# Editing a minibinder at the strand edge of a transposase

An exposed β-strand edge poses a double chemical problem. Its backbone needs hydrogen-bond partners in the right register, while the nonpolar side chains around it need to be covered without crowding that pairing. The target here, an IS200/IS605 family transposase from Bacteroidota, presented such an edge to an 87-residue minibinder. All structures and binding outcomes below were computed rather than measured.

Target sequence: MANTYSQAYFHLVFSPKNRDALIGKTWAAGLEKYITGIIQNNNHKLLAIGSMPDHIHIFIGYHLNQLIPDLVENIKTSSNAWIKQNNLSRSKFEWQKGYGAFTHSNSQIDTVVKYVLSQEKHHQKKSFREEYLEILHKNDIPYNDNYLFDFFDD

Starting binder: MLESFAFIFGDENSRRQSVEMLFWVFLRQGNPEAFDFAAREFEKLGDKARKVVESVYEEILNNPEFLKMKSGRELLEYLERWREENQ

Modelled complex:
Amino acid sequence: MANTYSQAYFHLVFSPKNRDALIGKTWAAGLEKYITGIIQNNNHKLLAIGSMPDHIHIFIGYHLNQLIPDLVENIKTSSNAWIKQNNLSRSKFEWQKGYGAFTHSNSQIDTVVKYVLSQEKHHQKKSFREEYLEILHKNDIPYNDNYLFDFFDD
Amino acid sequence: MLESFAFIFGDENSRRQSVEMLFWVFLRQGNPEAFDFAAREFEKLGDKARKVVESVYEEILNNPEFLKMKSGRELLEYLERWREENQ
């Protein structure tokens, strides 16, 4: 056998719900660390995590113990509770219900890791909307309003 | 640029799509744990299971090398039996 993981690597993307309750720069690193703990407690391998105020990218080596929807729900529910318990957001913080999850081959690991870790640099010139639509287009994923986040274009 | 071989959007179809992805992992890697987990979750999908069967058939049609692999023959045999029992 090649390894003990599913040999699938997931790149997860999701976004806060409320324009006035985004990921704060002063606690973004804490959030990333907390989410990393959730992922490790679910026996997946964190490969990279990176966030901007209006979205987060997570890249994992996927373990065959949990469907992706269940993992994402756990991340969203637990991280939202952690943000509330620590009074990190001045307004009500929530995640949008949707998410994108993209699978990648082993040959793409380094490319995706570098991409996820370079979010501040990447978004000097591109909005989240532009980034996400480009990913969908380049992977031939059909346009559908139900596949899009509420973007905060500003 | 990023190249992905499968996409899941977090909506009412995401459980089905997750099962599809696990079968696609099994096709490529032959991991019996991927098959066992995928099959258990597949059996829970109800009406959405037929879409998984169609998706796997399309994947095999687009990549017939899977039929030369044990994983491809096993998955096709499993899904064909299921389809016949659940038409």
């Amino acid at each position: 056998m090649a390894n003990t993981y599913s040999q699938a690597y997931f790149h997860l993307v999701f976004s806060p719900k409320n324009r006035d309750a985004l990921i704060g720069k002063t606690w973004a690193a804490g959030l990333e660390k907390y989410i990393t703990g959730i992922i490790q407690n679910n026996n997946h391998k964190l490969l990279a995590i990176g966030s901007m105020p209006d979205h987060i990218h997570i890249f994992i080596g996927y373990h065959l113990n949990q469907l992706i929807p269940d993992l994402v729900e756990n991340i969203k529910t637990s991280s939202n509770a952690w943000i509330k318990q620590n009074n990190l957001s001045r307004s009500k913080f929530e995640w949008q219900k949707g998410y994108g999850a993209f699978t990648h081959s082993n040959s793409q690991i380094d490319t995706v890791v570098k991409y996820v870790l370079s979010q501040e640099k990447h978004h000097q010139k591109k909005s989240f909307r532009e980034e996400y639509l480009e990913i969908l287009h380049k992977n031939d994923i059909p346009y559908n309003d139900n596949y899009l986040f509420d973007f905060f274009d500003d | 640029m990023l190249e992905s071989f499968a996409f899941i959007f977090g909506d009412e179809n995401s459980r089905r799509q997750s099962v599809e992805m696990l079968f696609w992992v099994f096709l490529r890697q032959g991991n019996p744990e991927a098959f066992d987990f995928a099959a258990r979750e597949f059996e829970k999908l109800g009406d959405k299971a037929r879409k998984v069967v169609e998706s796997v058939y399309e994947e095999i049609l687009n990549n017939p090398e899977f039929l030369k692999m044990k994983s491809g023959r096993e998955l096709l045999e499993y899904l064909e039996r299921w389809r016949e029992e659940n038409q």

In the starting model, binder residues 5–10 ran alongside target Tyr99–Thr103, and the binder's first two helices lay against a neighbouring surface that included target Phe10, Tyr62 and Leu67. Each mutant was made from, and compared with, the incumbent, meaning the best design up to that point.

## Gly10→Trp, Leu22→Tyr and Val25→Thr

Binder Gly10, just past the strand, made a backbone hydrogen bond with target Tyr99. In the first helix, Leu22 touched target Tyr62 and Val25 touched target Ser6. Together, the changes were predicted to be strongly deleterious.

Trp10 reached target Lys97, Gly98 and Tyr147–Phe149, but the Tyr99 bond was gone. Tyr22 spread over target Phe10, Tyr62, Leu64 and Leu67, while Thr25 found no lasting partner. The binder shifted, perhaps to accommodate the added bulk, though no single change could be blamed.

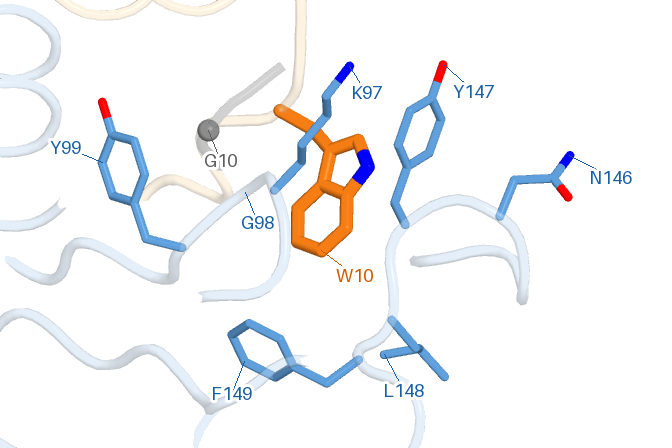
Gly10→Trp near target Lys97–Tyr99 and Asn146–Phe149, with the old side chain in gray, the new one in orange and target residues in blue. Only one of the repeated predictions is pictured each time, with dashes for its possible hydrogen bonds; the text counts only contacts that most of the models share.

## Ile8→Phe, Gly10→Leu and Asn31→Val

In the binder strand, Ile8 lay against target Phe10 and Ile68 and paired with the Ala101 backbone. Gly10 bonded to target Tyr99, and the loop residue Asn31 grazed target Tyr5, Ser6 and Leu64. Predicted affinity was lower for this mutant.

Phe8 met target Tyr99, Gly100, Tyr132 and Tyr147 instead, and Leu10 and Val31 made only glancing contacts. The backbone bonds at positions 8 and 10 disappeared, suggesting that the combination disturbed strand pairing.

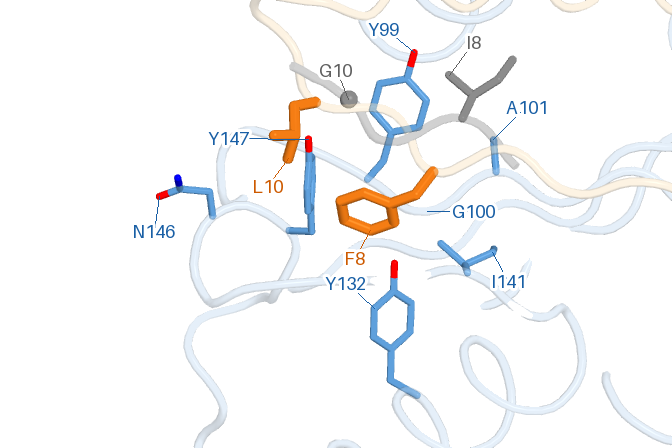
Ile8→Phe and Gly10→Leu beside target Tyr99–Ala101, Tyr132 and Tyr147.

## Phe7→Trp

Phe7, in the binder strand, sat against target Phe102, Leu136 and Ile141. Enlarging the ring was predicted to be neutral, and the change was not kept.

Trp7 retained target Phe102 and Ile141 and exchanged Leu136 for Pro142. This nonpolar patch apparently accommodated either aromatic side chain.

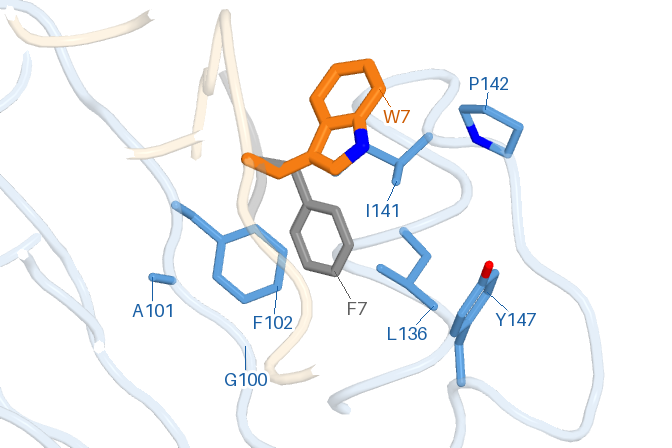
Phe7→Trp with target Phe102, Leu136, Ile141 and Pro142.

## Ser14→Leu

Ser14, in the binder's first helix, rested on target Pro69. With leucine there, the modelled interface deteriorated sharply.

Leu14 still touched Pro69, but the binder moved, and its N-terminal loop lost contacts with target His104, Val112 and Tyr115. There was probably too little room for a larger side chain where the helix approached the proline.

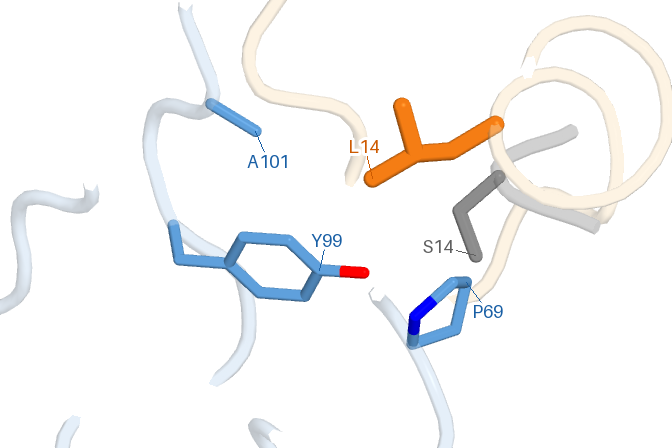
Ser14→Leu with target Pro69, Tyr99 and Ala101.

## Glu33→Leu

Glu33, in the binder's second helix, had no consistent contact with the target. The change was predicted to diminish binding.

Leu33 found target Tyr5, whose backbone also bonded to binder Asn31. Meanwhile binder Phe5 lost its pairing with target Thr103, and binder Ile8 left target Phe10 and Ile68. The peripheral gain seemed to come at the strand's expense.

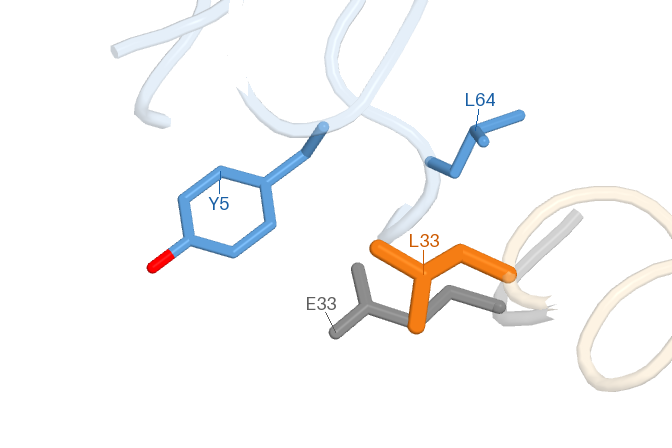
Glu33→Leu near target Tyr5 and Leu64.

## Phe5→Tyr, Ile8→Val and Glu65→Lys

Phe5, at the start of the binder strand, paired with target Thr103 and also touched His104. Ile8 contacted target Phe10, Ile68 and Ala101, while Glu65, in the fourth helix, had no regular partner on the target. Predicted binding was reduced.

Tyr5 kept the backbone pairing but not the packing, Val8 moved to target Phe102, Ile141 and Tyr147, and Lys65 remained unengaged. Binder Phe7 took over the bond to target Ala101, suggesting a slip in register. Contacts lost by the binder's N-terminal loop may have contributed, but the changes were not tested separately.

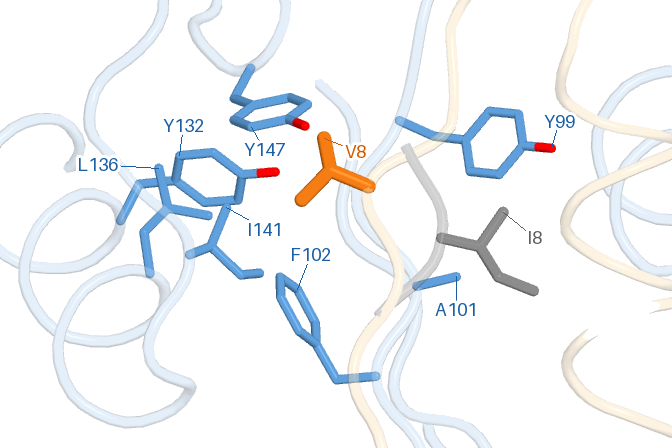
Ile8→Val among target Ala101, Phe102, Ile141 and Tyr147.

## Ser18→Gly

Ser18, in the binder's first helix, touched target Leu67 and hydrogen-bonded to the Ile68 backbone. Removing its side chain was predicted to boost binding, and this mutant replaced the starting design as the incumbent.

Gly18 only brushed target Leu67 and Pro69. Binder Phe9 gained target Gly98, Leu148 and Phe149, although binder Ile8 lost target Phe10 and Ile68. Glycine usually costs helix stability, but here the freed space may have let the binder settle more favorably.

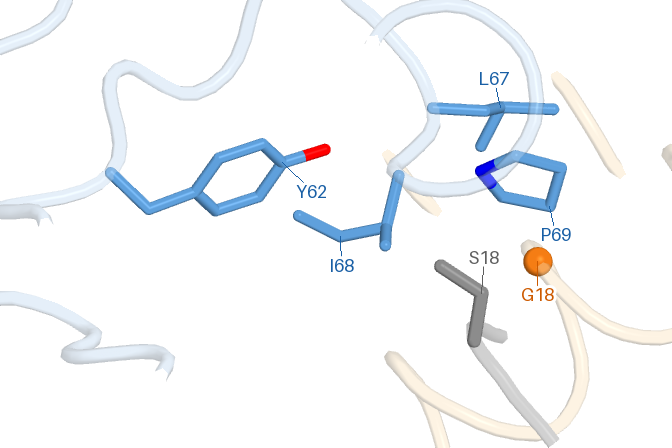
Ser18→Gly opposite target Tyr62 and Leu67–Pro69.

## Glu41→Leu

Glu41, in the binder's second helix, lay against target Leu67. Leucine was predicted to be highly deleterious.

The mutant could not be placed on the target with confidence, so no contacts were available to explain the result.

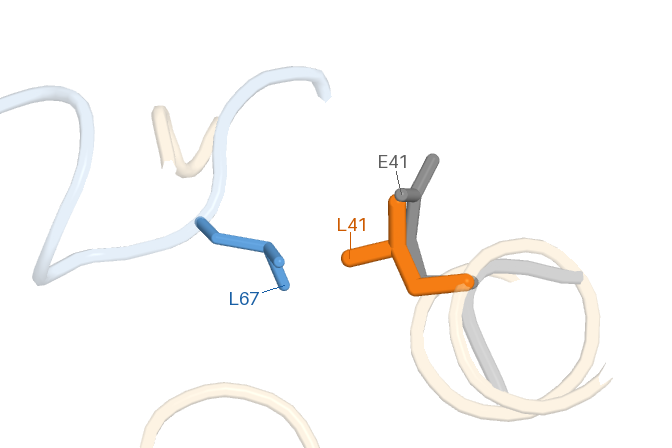
Glu41→Leu beside target Leu67, with the mutant laid onto the incumbent's pose.

## Leu2→Pro

Binder Leu2, in the N-terminal loop, had originally touched target Val112, Tyr115 and Ile135, but had no stable contact in the incumbent. Predicted affinity was higher with proline, which was carried forward alongside Gly18.

Pro2 made no stable contact either, so packing did not explain the gain. Proline restricts backbone motion and might have steadied the loop.

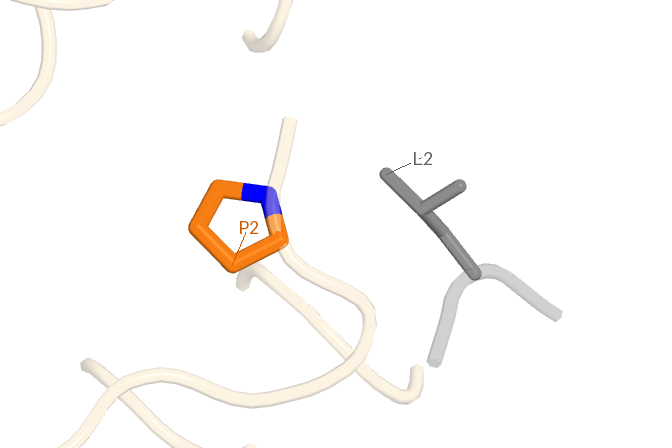
Leu2→Pro, with the earlier binder laid onto the mutant's pose and no target residue near enough to draw.

## Phe5→Arg, Phe9→Val and Asp11→Glu

Binder Phe5 paired with and leaned on target Thr103, and Phe9 covered target Gly98, Tyr99 and Tyr147–Phe149. Asp11, in the following loop, skimmed target Pro69 and Tyr99. The modelled interface improved, and all three changes entered the incumbent.

Arg5 held target Thr103 through backbone bonds, Val9 paired with and lay against target Tyr99, and Glu11 reached target Lys97. The register had moved by one residue: Val9 replaced Gly10 opposite target Tyr99, and Phe7 replaced Ile8 opposite target Ala101. Binder Ile8 now faced target Phe102, Leu136 and Tyr147. Valine's preference for strands may have supported this arrangement, but its contribution was not isolated.

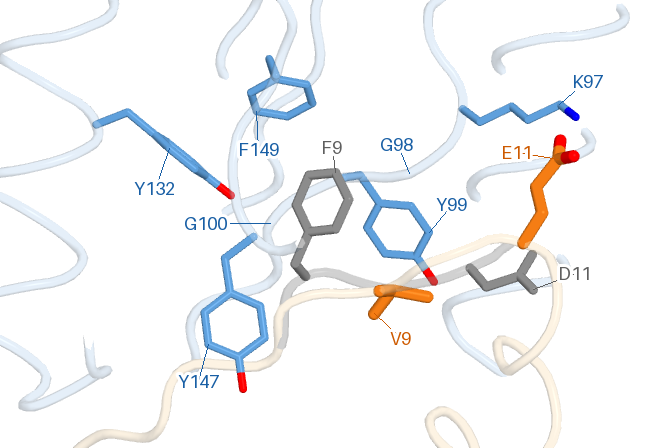
Phe9→Val and Asp11→Glu with target Lys97–Gly100, Tyr147 and Phe149.

## Glu11→Asp

This change restored the original residue in the binder loop, where Glu11 touched target Lys97. Predicted binding was essentially unchanged, and Glu11 stayed.

Asp11 had no persistent partner. The Lys97 contact therefore seemed dispensable, pointing to Arg5, Val9 or both as the source of the preceding gain.

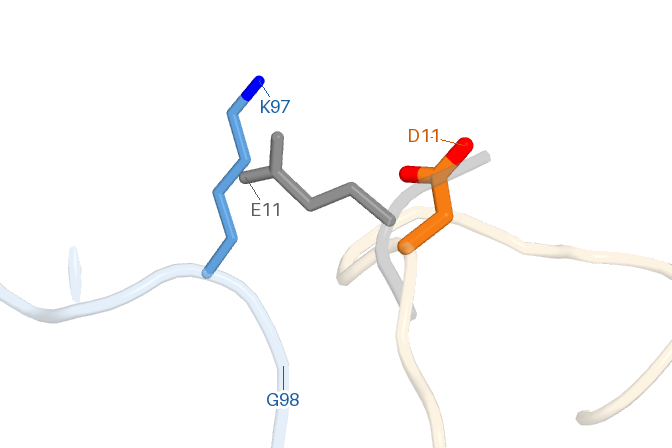
Glu11→Asp near target Lys97 and Gly98.

## Phe37→Met

Phe37, in the binder's second helix, covered the target loop from Leu64 to Leu67. Methionine was predicted to be neutral, so the incumbent kept phenylalanine.

Met37 touched the same residues, suggesting that this loop needed a sizeable nonpolar partner, aromatic or otherwise.

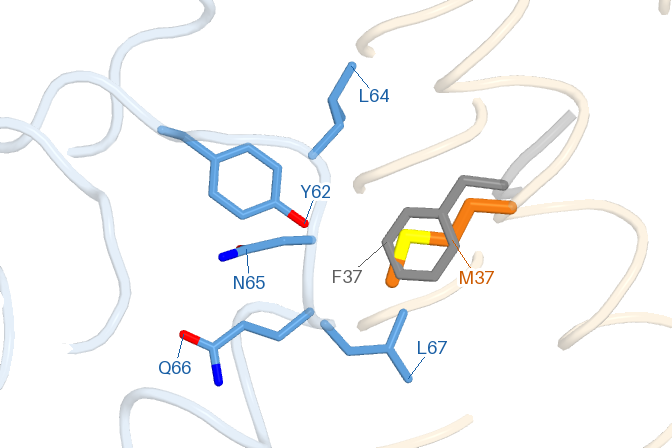
Phe37→Met with target Tyr62 and Leu64–Leu67.

## Phe7→Ile

In the incumbent's register, binder Phe7 paired with target Ala101 and rested against Thr103. Predicted affinity was much lower with isoleucine.

Ile7 preserved the backbone bond but lost the Thr103 contact. A shorter, β-branched side chain probably could not cover the surface that the ring had reached.

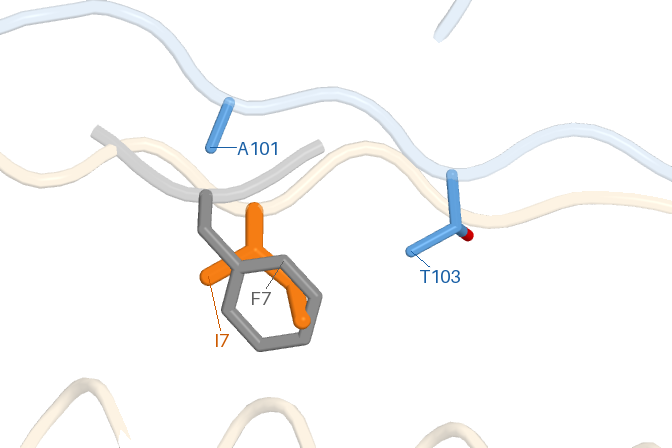
Phe7→Ile opposite target Ala101 and Thr103.

## Met21→Tyr

Met21, in the binder's first helix, nestled among target Phe10, Ile68 and Ala101. The change was predicted to diminish binding greatly.

Tyr21 kept target Phe10 but traded Ile68 and Ala101 for Thr103, which binder Trp24 no longer touched. The rigid, polar-tipped ring likely fitted poorly where flexible methionine had adapted, and it may have displaced its neighbour.

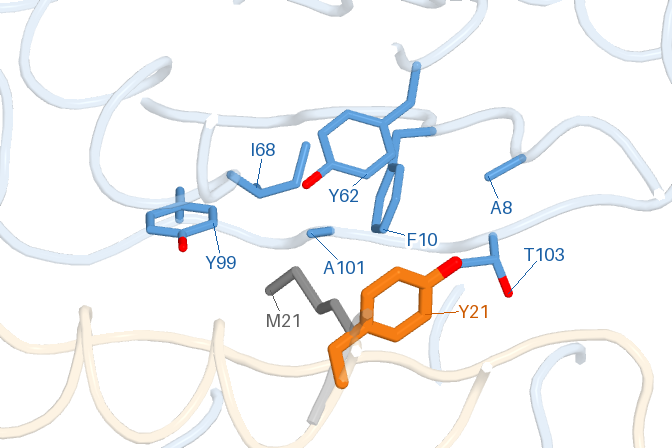
Met21→Tyr among target Phe10, Ile68, Ala101 and Thr103.

## Glu3→Gln

Glu3, in the binder's N-terminal loop, hydrogen-bonded to target Ser105 and Ser107. The amide left predicted affinity about the same and was not adopted.

Gln3 bonded to and lay against Ser105 alone. Neither the negative charge nor the Ser107 bond appeared essential.

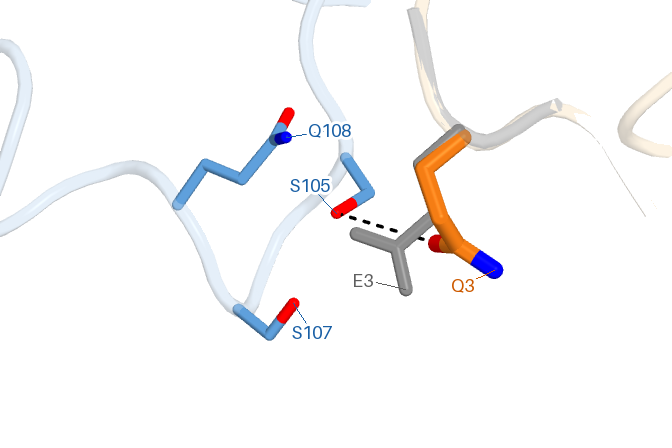
Glu3→Gln near target Ser105, Ser107 and Gln108.

## Phe7→Leu

Leucine replaced binder Phe7, which bonded to the backbone of target Ala101 and lay over Thr103. Predicted binding was reduced, though less severely than with isoleucine.

Leu7 kept the Ala101 bond and lost Thr103. Further along, binder Ile8 left target Phe102, and the bond to target Tyr99 passed from binder Val9 back to Gly10. With both aliphatic replacements unfavorable and tryptophan tolerated, albeit in the earlier register, position 7 seemed to prefer an aromatic ring.

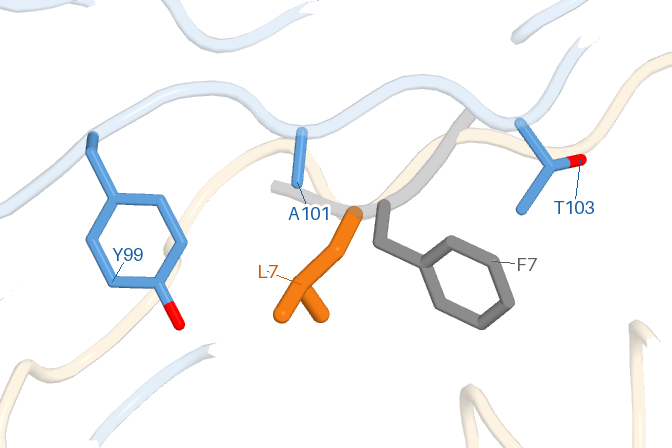
Phe7→Leu with target Tyr99, Ala101 and Thr103.

## The resulting design and the target's preferences

The best design carried Leu2→Pro, Phe5→Arg, Phe9→Val, Asp11→Glu and Ser18→Gly. Its predicted binding was greatly improved over the start, and its interface was modelled with confidence.

Final binder: MPESRAFIVGEENSRRQGVEMLFWVFLRQGNPEAFDFAAREFEKLGDKARKVVESVYEEILNNPEFLKMKSGRELLEYLERWREENQ

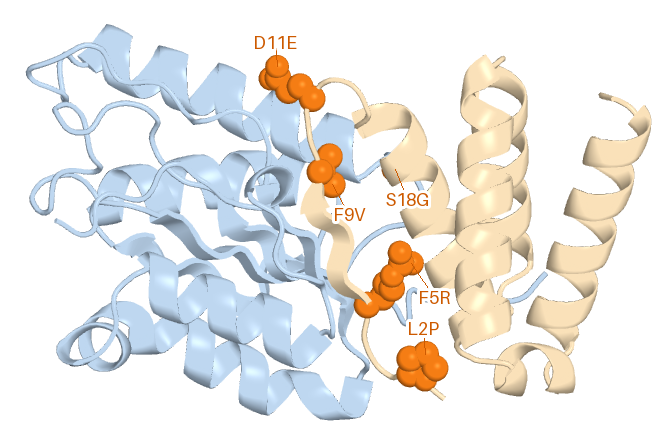
The whole final complex, with the target in pale blue, the binder in pale orange and side chains that differ from the start as orange spheres.

The predictions favored a binder strand whose residues 5, 7 and 9 paired with the backbones of target Thr103, Ala101 and Tyr99. Position 7 did best with an aromatic ring, while arginine at 5 and valine at 9 were supported only in combination. On the strand's other face, nonpolar Ala6 and Ile8 covered the patch around target Phe102.

In the binder helices, the models favored small residues at 14 and 18 near target Pro69, flexible methionine at 21 against target Phe10 and Ile68, and phenylalanine or methionine at 37 over target Leu64–Leu67. Binder Leu22, Val25 and Glu41 added packing, and Arg15 formed a salt bridge with target Asp70, although that arginine was never varied. Proline was preferred to leucine at binder position 2, and positions 3 and 11 tolerated conservative polar changes.

The predictions argued against leucine at binder positions 14, 33 and 41, tyrosine at 21, and isoleucine or leucine at 7. More generally, they tended to disfavor added bulk or nonpolar surface that gained local contacts while disturbing the strand pairing.